# Tuning an antibody Fv against an archaeal nucleotide pyrophosphohydrolase

The target was an archaeal nucleotide pyrophosphohydrolase, possibly a single domain of it: MDLKYIQEKMKELYYVKDSERGVYATFTWLVEEVGELAEALLSKNKDSLEEELADVLAWTVSVANLVGIDLEEALRKKYHI

The starting binder was an antibody Fv: VH: EVQLQQSGAELVKPGASVKLSCTASGFNSIGADFHWVKQRPEQGLEWIGRILQLDSKTKYDPKFQGKATITADTSSNSAYLQLSSLTSEDTAVYYCSRDGKFVPLAYWGQGTLVTVSA VL: DIQMTQSPSSLSASLGGKVTITCKASQDVRKFVAWYQHKPGKGPRLLIHYSSMSLPGIPSRFSGSGSGRDYSFSISNLEPEDIATYYCLQYLSGATFGGGTKLEIK

Co-folded model of the target and the binder:
Amino acid sequence: MDLKYIQEKMKELYYVKDSERGVYATFTWLVEEVGELAEALLSKNKDSLEEELADVLAWTVSVANLVGIDLEEALRKKYHI
Amino acid sequence: EVQLQQSGAELVKPGASVKLSCTASGFNSIGADFHWVKQRPEQGLEWIGRILQLDSKTKYDPKFQGKATITADTSSNSAYLQLSSLTSEDTAVYYCSRDGKFVPLAYWGQGTLVTVSA
Amino acid sequence: DIQMTQSPSSLSASLGGKVTITCKASQDVRKFVAWYQHKPGKGPRLLIHYSSMSLPGIPSRFSGSGSGRDYSFSISNLEPEDIATYYCLQYLSGATFGGGTKLEIK
Repeated sequence: MDLKYIQEKMKELYYVKDSERGVYATFTWLVEEVGELAEALLSKNKDSLEEELADVLAWTVSVANLVGIDLEEALRKKYHI
Repeated sequence: EVQLQQSGAELVKPGASVKLSCTASGFNSIGADFHWVKQRPEQGLEWIGRILQLDSKTKYDPKFQGKATITADTSSNSAYLQLSSLTSEDTAVYYCSRDGKFVPLAYWGQGTLVTVSA
Repeated sequence: DIQMTQSPSSLSASLGGKVTITCKASQDVRKFVAWYQHKPGKGPRLLIHYSSMSLPGIPSRFSGSGSGRDYSFSISNLEPEDIATYYCLQYLSGATFGGGTKLEIK
């Protein structure tokens, strides 16, 4: 499972509703989720960490889809990987 | 966990207006919508409309345009439903609801009974 | 706007049995359909979203399926706690509830 596949899958599932909400409202969901990840880190609960990390990635991908950025290409250009 | 607390029951006269409130507590995102839903006695659920808390953009079911006005107050994490020109058809329980992560209308308040009586 | 025609309006079934409820949308809703359970004195409870995706903690005996305009919801192995009214919701554009299905268990 690569990042391009994840972007395409998240677009299929969520882009219509994310687009209706708009990029700034979608971004505020990402910010909220980072807060939940911080709580999970403080609790040291591995199951919570897995869930919150997945959610942070999912919302990041949603923002990338809304602004039309290919994340694999962006990473390749920035970090030469 | 997100919890929604609605204002108390209302007894009002025909032709008047009423404003209901819904306050969210717990972990929240201002990127979520508040929704209002009506249920008349012995009838089903009817979606009234929604407001995006972040920018106050609204959308209404056409049936409620002109009847309902939805507003929000970010500082108190609250949404409001104002109903105007009340008639007996407005007698109902009114629910507020809020979206969850990638899911619609995930959290619900306890409902507010509005009774329109002469 | 989008209409949701839910059938049947009421059901009666035996414990341990299975029931199926359908909703037909007036236009393609692209799987943006959710299903709710509503019991007297409480707010509705979300069970299924995006046609077939269950919420965490929802028993597997609740299921949904469908695409386009045609959606269905099933409860298998019926239990007494399943006595409720069930609603579909389209949420592609605004939102629209179906008329509801009142479930009774003999």

Binder residues are marked HC for the heavy chain or LC for the light chain, and unmarked residues belong to the target. Numbering runs sequentially along each chain and follows no antibody scheme. Every structure and every change in binding here came from computation, not from measurement.

The site lay on helices. It included a mixed stretch from E12 to R21, a less polar patch around Y24, A25, T28 and W29, and an acidic group formed by E32, E33, E36, E52 and D55, with A58, W59 and S62 nearby. At the start, CDR-H1 sat against T28 and W29, CDR-H2 covered E20 to A25, and CDR-H3 reached toward the acidic group and W59. The light chain met L13, V16 and K17.

## Step 1: HC L54V and HC G100L

The predicted outcome of HC L54V with HC G100L was a large loss of affinity. HC L54 had rested on Y24 and A25, while HC G100 had only grazed W29. The variant could not be placed reliably on the target, so its contacts are unknown. Valine may have been too short, or leucine too bulky for a glycine position, but the pair did not separate these possibilities.

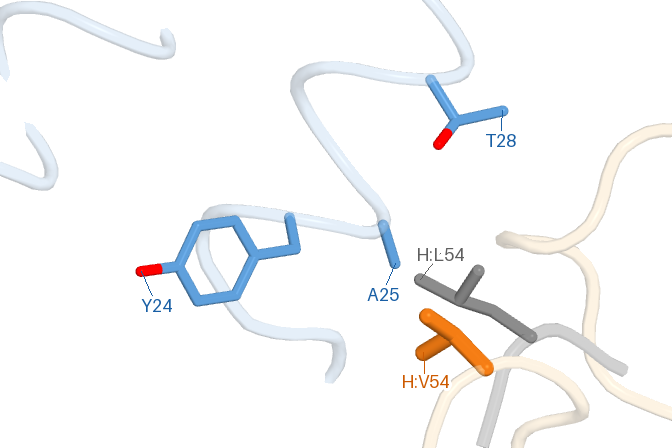
HC L54V near target Y24, A25 and T28, with the old side chain in gray, the new one in orange and the target's residues in blue. Only one of the repeated predictions is pictured each time, with dashes for its possible hydrogen bonds; the text follows the consensus of the predictions, so the two can differ.

## Step 2: HC D33Y

Our calculations indicated that HC D33Y favored complex formation, and it became the running best. The aspartate had made no lasting contact, and the tyrosine only brushed E20 and R21. Elsewhere, HC S29 lost its packing on E32, and HC R50 came close to the similarly charged K17. These contacts hardly explain the gain, though removing a negative charge near E20 may have helped.

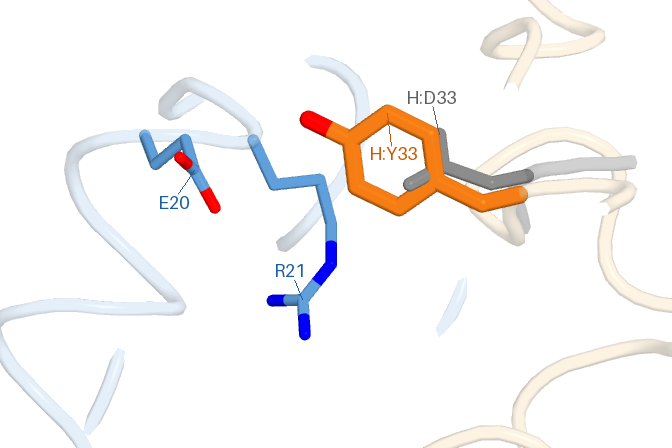
HC D33Y beside target E20 and R21.

## Step 3: HC G31A

Once HC G31A was introduced, the modelled interaction weakened, so the glycine stayed. Its backbone had hydrogen-bonded to T28 and W29. Alanine kept the W29 bond and packed against A25 and T28, but gave up the T28 bond.

The neighbors changed too. HC S29 traded its hydrogen bonds to T28 and the W29 backbone for one to E32, and HC I30 came off T28. In this design, the added methyl group apparently disturbed a close-fitting loop.

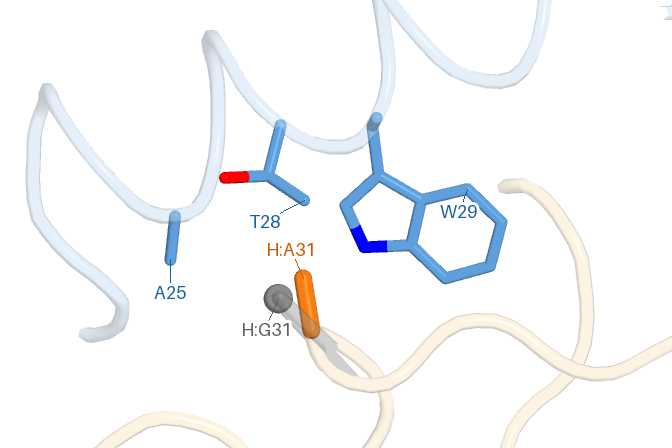
HC G31A with target A25, T28 and W29.

## Step 4: HC F27Y and HC L52W

The prediction for HC F27Y with HC L52W placed the pair far below the running best. HC F27 had lain against W29, E32 and E36, and HC L52 against A25. Both replacements added bulk at existing contacts, so crowding was plausible. No dependable model of the complex emerged to show whether either was responsible.

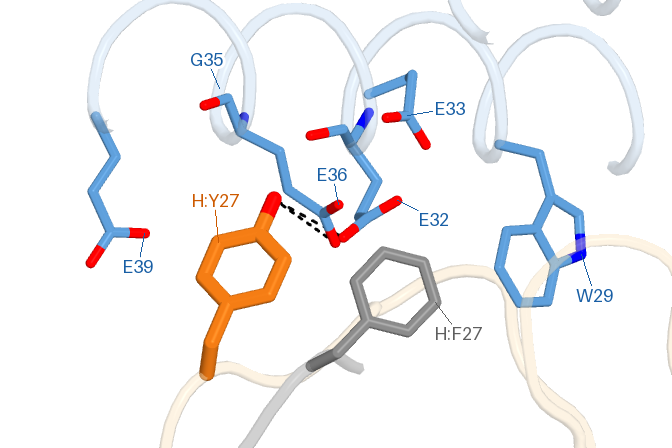
HC F27Y with target W29, E32, E33, G35, E36 and E39.

## Step 5: LC L92V

For LC L92V, the computed verdict was an impaired binder. The leucine had made glancing contact with V16, K17 and E20, and the shorter valine reached only K17 and E20. Losing a light touch on V16 is a thin explanation, and the cause remained uncertain.

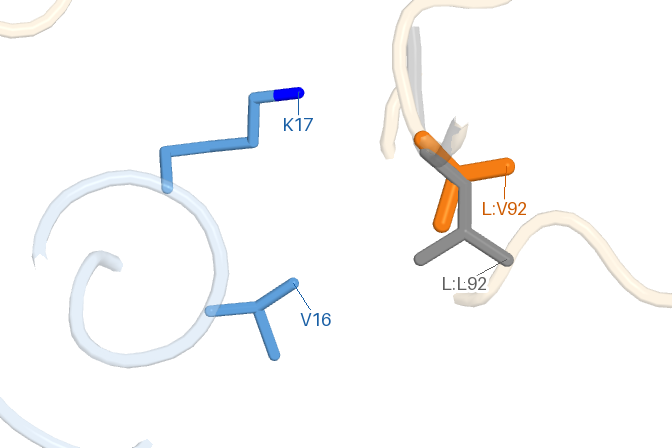
LC L92V near target V16 and K17.

## Step 6: HC L52I and HC D99F

The HC L52I and HC D99F changes together were predicted to hurt binding badly. HC L52 had packed against A25, and HC D99 had just skimmed W29. Isoleucine branches closer to the backbone than leucine, while phenylalanine puts a large ring in place of a small charged group. Either could have upset the fit, but no trustworthy binding geometry was found.

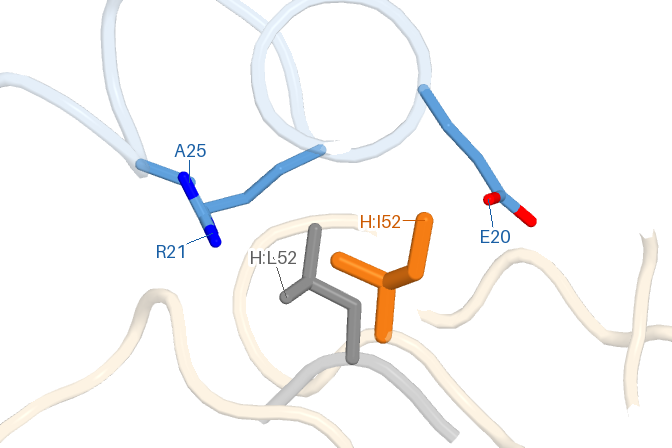
HC L52I with target E20, R21 and A25.

## Step 7: HC N28L

With HC N28L, the predicted affinity was about unchanged, and the replacement was not kept. Asparagine and leucine both made only marginal contact with E32, although HC S29 regained its packing there. A position on the fringe of the interface probably had little to gain from a more hydrophobic side chain.

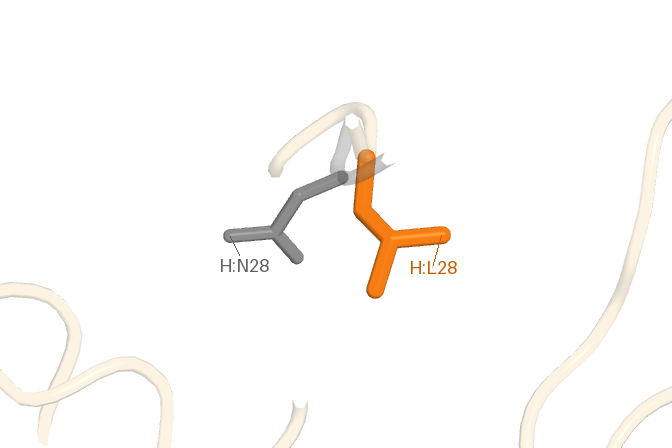
HC N28L, with no target residue close enough to be drawn.

## Step 8: HC L52N

Our calculations indicated that HC L52N strongly disfavored complex formation. The leucine had been sitting against A25, and the asparagine variant gave no reliable bound structure. Asparagine is roughly leucine's shape but polar, and the methyl group of A25 offers it no hydrogen-bonding partner. This suggested that nonpolar character was part of what the position needed.

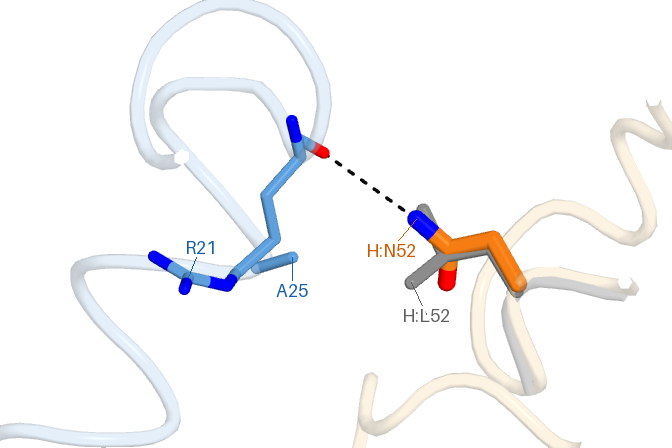
HC L52N beside target R21 and A25.

## Step 9: HC F102R

With HC F102R in place, the modelled interaction strengthened, giving a new running best. Phenylalanine had packed among M10, Y14, A58 and W59. Arginine kept the packing on Y14 and W59, formed a salt bridge with D18, and hydrogen-bonded to S62 and the backbone of A58.

The pocket had looked hydrophobic, but it also held polar partners that phenylalanine could not use. Arginine can lie against aromatic rings while donating hydrogen bonds, which probably explains its advantage. The gain came despite the loss of hydrogen bonds from HC S29 to the W29 backbone and from LC Y50 to the E12 backbone.

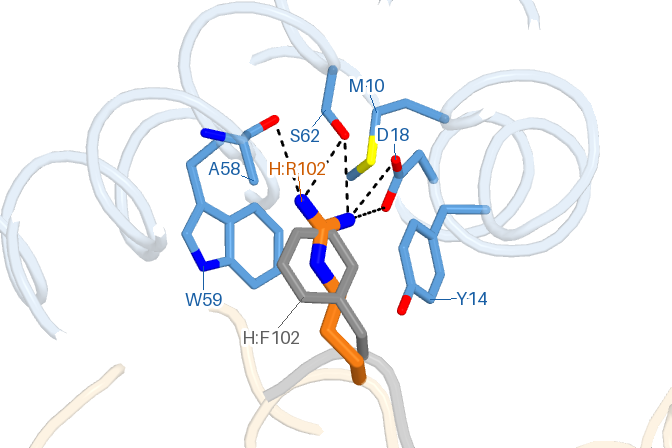
HC F102R among target M10, Y14, D18, A58, W59 and S62.

## Step 10: HC K101Y and LC R30F

HC K101Y combined with LC R30F came out below the running best in predicted binding. The lysine had packed on W29 and E33 and formed salt bridges with E33 and E52. Tyrosine packed on E33, D55 and W59 and hydrogen-bonded to the latter two, while HC R102 lost its bond to the A58 backbone.

LC R30 had scarcely reached V16, and phenylalanine found no steady partner. Removing a positive charge from the acidic group seemed the likelier cost, though neither replacement was tested alone.

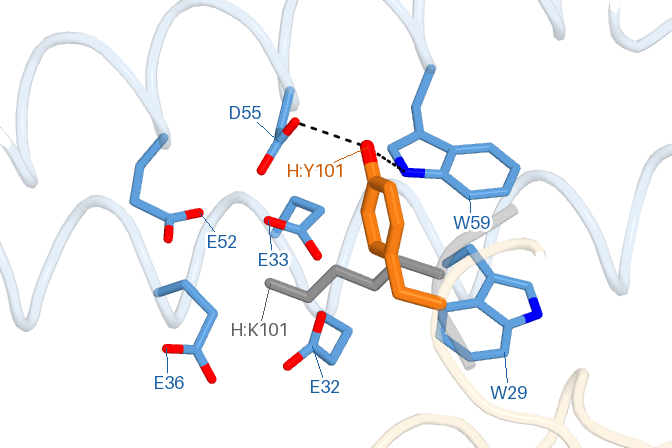
HC K101Y with target W29, E32, E33, E36, E52, D55 and W59.

## Step 11: LC Y50V

The modelled verdict on LC Y50V was a weaker binder. Tyrosine had rested on L13, whereas valine made no persistent contact with the target. Valine is hydrophobic, but it was probably too short to span the gap.

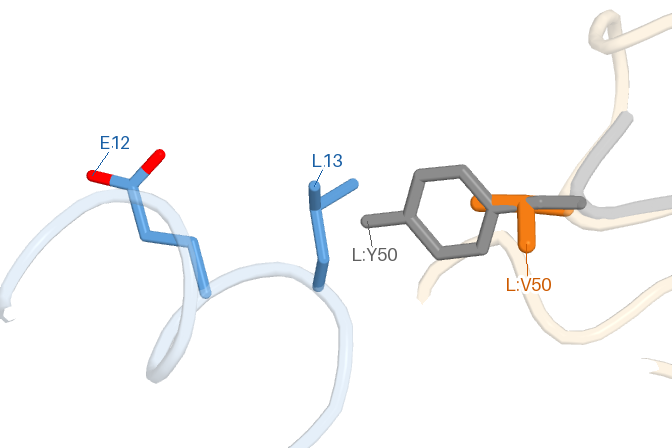
LC Y50V near target E12 and L13.

## Step 12: HC S29L

The HC S29L change was predicted to be roughly neutral for binding, and serine was retained. Serine had packed against W29, and leucine extended that contact to T28 and E32. However, HC I30 lost its own packing on T28, so the gain at one position may have been cancelled next door.

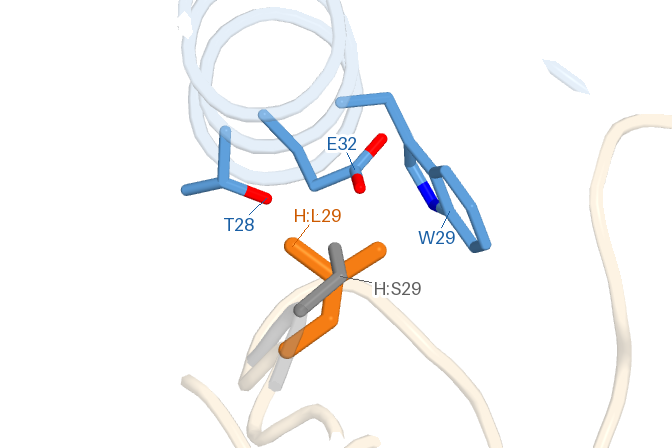
HC S29L with target T28, W29 and E32.

## Step 13: HC G31A and HC P104D

The predicted outcome of HC G31A with HC P104D was a gain of affinity, and both entered the running best. Alanine again gave up the backbone hydrogen bond to T28 and kept the one to W29, now packing on A25, T28 and W29. Proline had made no regular contact, but aspartate formed a salt bridge with K17. HC S29 gained a hydrogen bond to E32, while packing was lost between HC I30 and T28, HC L52 and A25, and HC L54 and Y24.

Since HC G31A alone had fared worse in step 3, the new salt bridge was a tempting explanation. But the background had changed since then, and HC P104D was never tried alone, so the gain belonged to the pair.

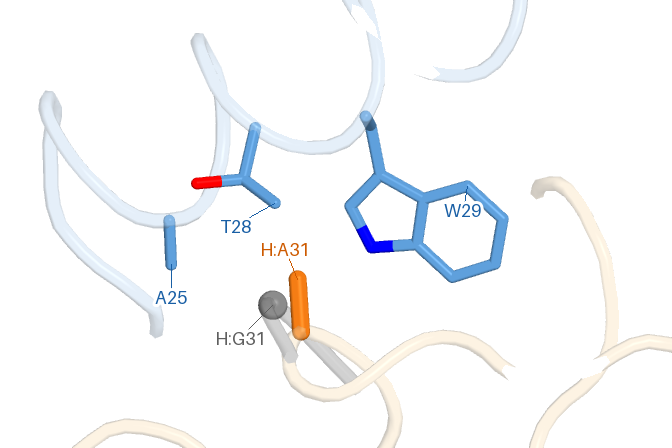
HC G31A against target A25, T28 and W29.

## Step 14: HC V103I

Our calculations indicated that HC V103I was about neutral toward complex formation, and it was not carried forward. Neither side chain held a contact with the target. Although its CDR-H3 neighbors formed salt bridges, this position apparently offered an extra carbon nothing to touch.

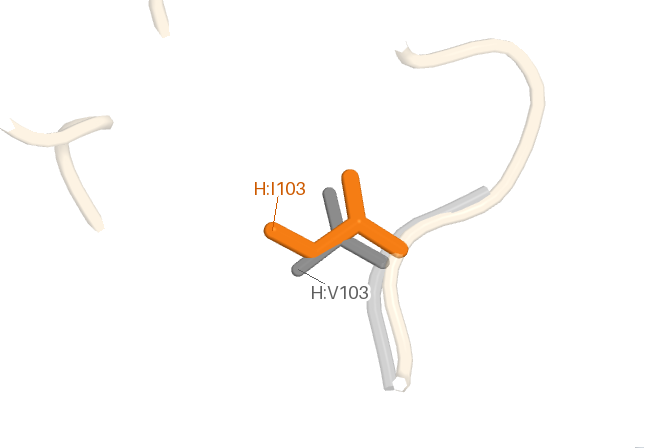
HC V103I, with no target residue within drawing range.

## Step 15: HC L52W

Once HC L52W was introduced, this time alone, the modelled interaction weakened sharply. Leucine had by now been packing on R21, and tryptophan covered both R21 and A25. HC N28 gained packing on E32 and a hydrogen bond to E36, and LC Y91 gained packing on K17.

However, HC A31 came away from A25 and T28, and HC S29 lost its bond to E32. The large ring may have pushed CDR-H1 out of its seat. Together with the asparagine result, this suggested that both size and polarity mattered here.

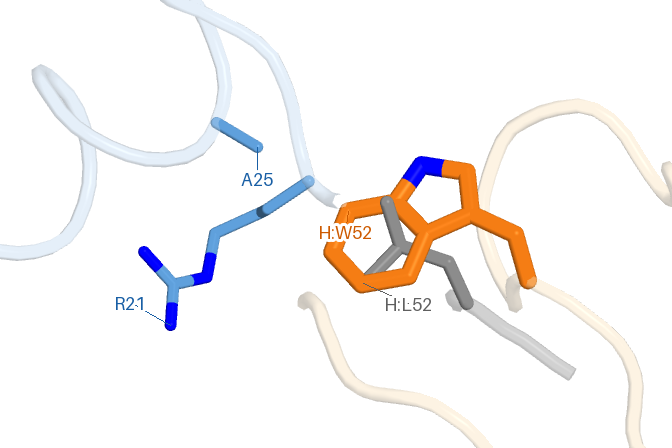
HC L52W beside target R21 and A25.

## Step 16: LC Y50L

The calculations placed LC Y50L below the running best. Leucine packed against Y14 in place of tyrosine's partner, L13. Both aliphatic replacements had now lost L13 and fared worse, suggesting that the reach or flat face of the aromatic ring mattered.

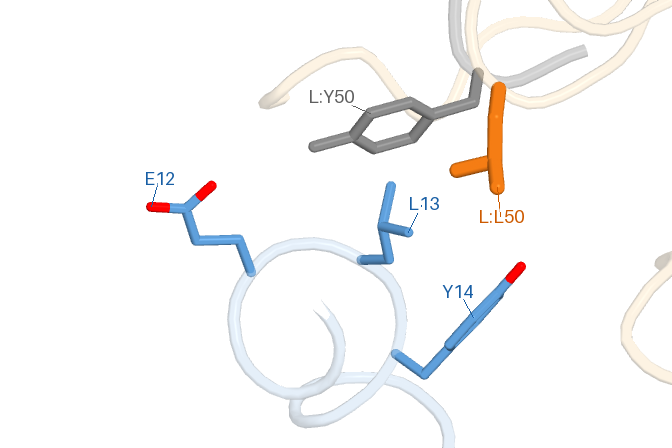
LC Y50L with target E12, L13 and Y14.

## Step 17: HC A31Y

For HC A31Y, the computed verdict was a severely impaired binder. Tyrosine still packed on A25, T28 and W29, but its backbone hydrogen bond went to R21 instead of W29. HC L54 left A25, HC K101 lost its salt bridge with D55, and HC R102 lost its bond to the A58 backbone. Losses spread across other loops suggested that the ring was too large and shifted the whole heavy chain.

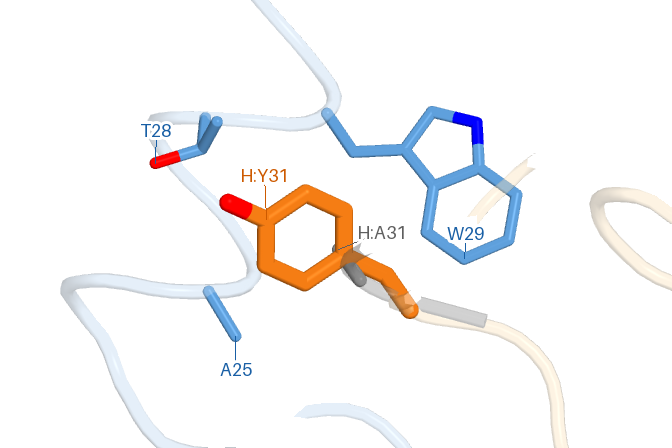
HC A31Y with target A25, T28 and W29.

## Step 18: HC L54K and LC Y91R

The HC L54K and LC Y91R changes together were predicted to hurt binding, and neither was kept. Leucine had packed on A25, and lysine touched both Y24 and A25 without finding a salt bridge. Arginine preserved the backbone hydrogen bond that LC Y91 had made to K17, but brought a positive charge close to that lysine, while HC R50 was no longer near it. Repulsion or an unpaired charge could have been the cost, and the pair did not tell them apart.

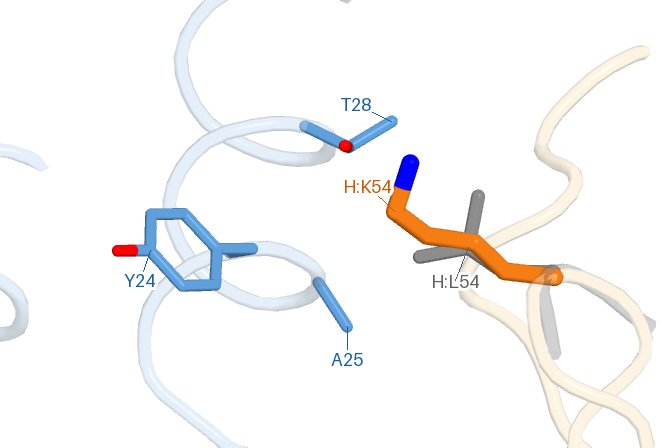
HC L54K near target Y24, A25 and T28.

## What this target wants

The best design overall came from step 13. It carried HC G31A, HC D33Y, HC F102R and HC P104D, and was predicted to bind far better than the start, with a confidently modelled interface.

Its sequence was: VH: EVQLQQSGAELVKPGASVKLSCTASGFNSIAAYFHWVKQRPEQGLEWIGRILQLDSKTKYDPKFQGKATITADTSSNSAYLQLSSLTSEDTAVYYCSRDGKRVDLAYWGQGTLVTVSA VL: DIQMTQSPSSLSASLGGKVTITCKASQDVRKFVAWYQHKPGKGPRLLIHYSSMSLPGIPSRFSGSGSGRDYSFSISNLEPEDIATYYCLQYLSGATFGGGTKLEIK

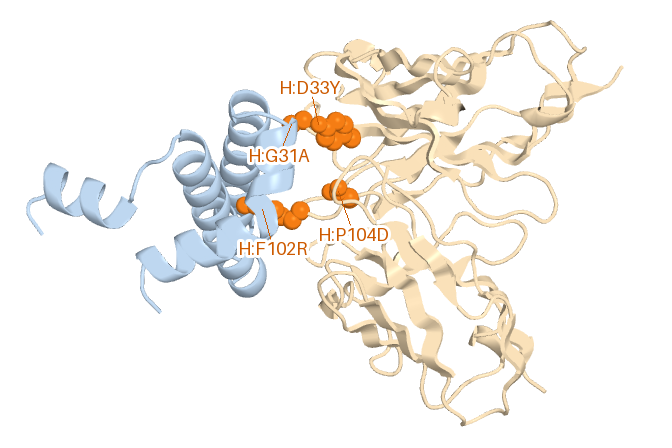
The whole final complex, with the target in pale blue, the binder in pale orange and the side chains that differ from the start as orange spheres.

The predictions favored a CDR-H3 whose charges complemented the target. That meant lysine at HC 101 facing E33, E36, E52 and D55, and arginine at HC 102 lying against Y14 and W59 while reaching D18, A58 and S62. Aspartate at HC 104 paired with K17, although its benefit was seen only alongside HC G31A.

Around A25, T28 and W29, they favored a close fit, with a small residue at HC 31 and leucine at HC 52. HC F27 and HC L54 added packing, and HC R50 paired with E20. Tyrosine was preferred to aspartate at HC 33, for reasons the contacts left unclear. On the light chain, the models favored tyrosine at LC 50 against L13 and leucine over valine at LC 92, with LC F32 and LC Y91 holding the region around K17.

They disfavored large rings at HC 31 or HC 52, a polar amide at HC 52, and shorter aliphatic side chains at LC 50. Paired replacements also cautioned, less firmly, against removing the charge at HC 101 or adding positive charge beside K17. Extra hydrophobic bulk at HC 28, HC 29 or HC 103 brought no clear predicted benefit.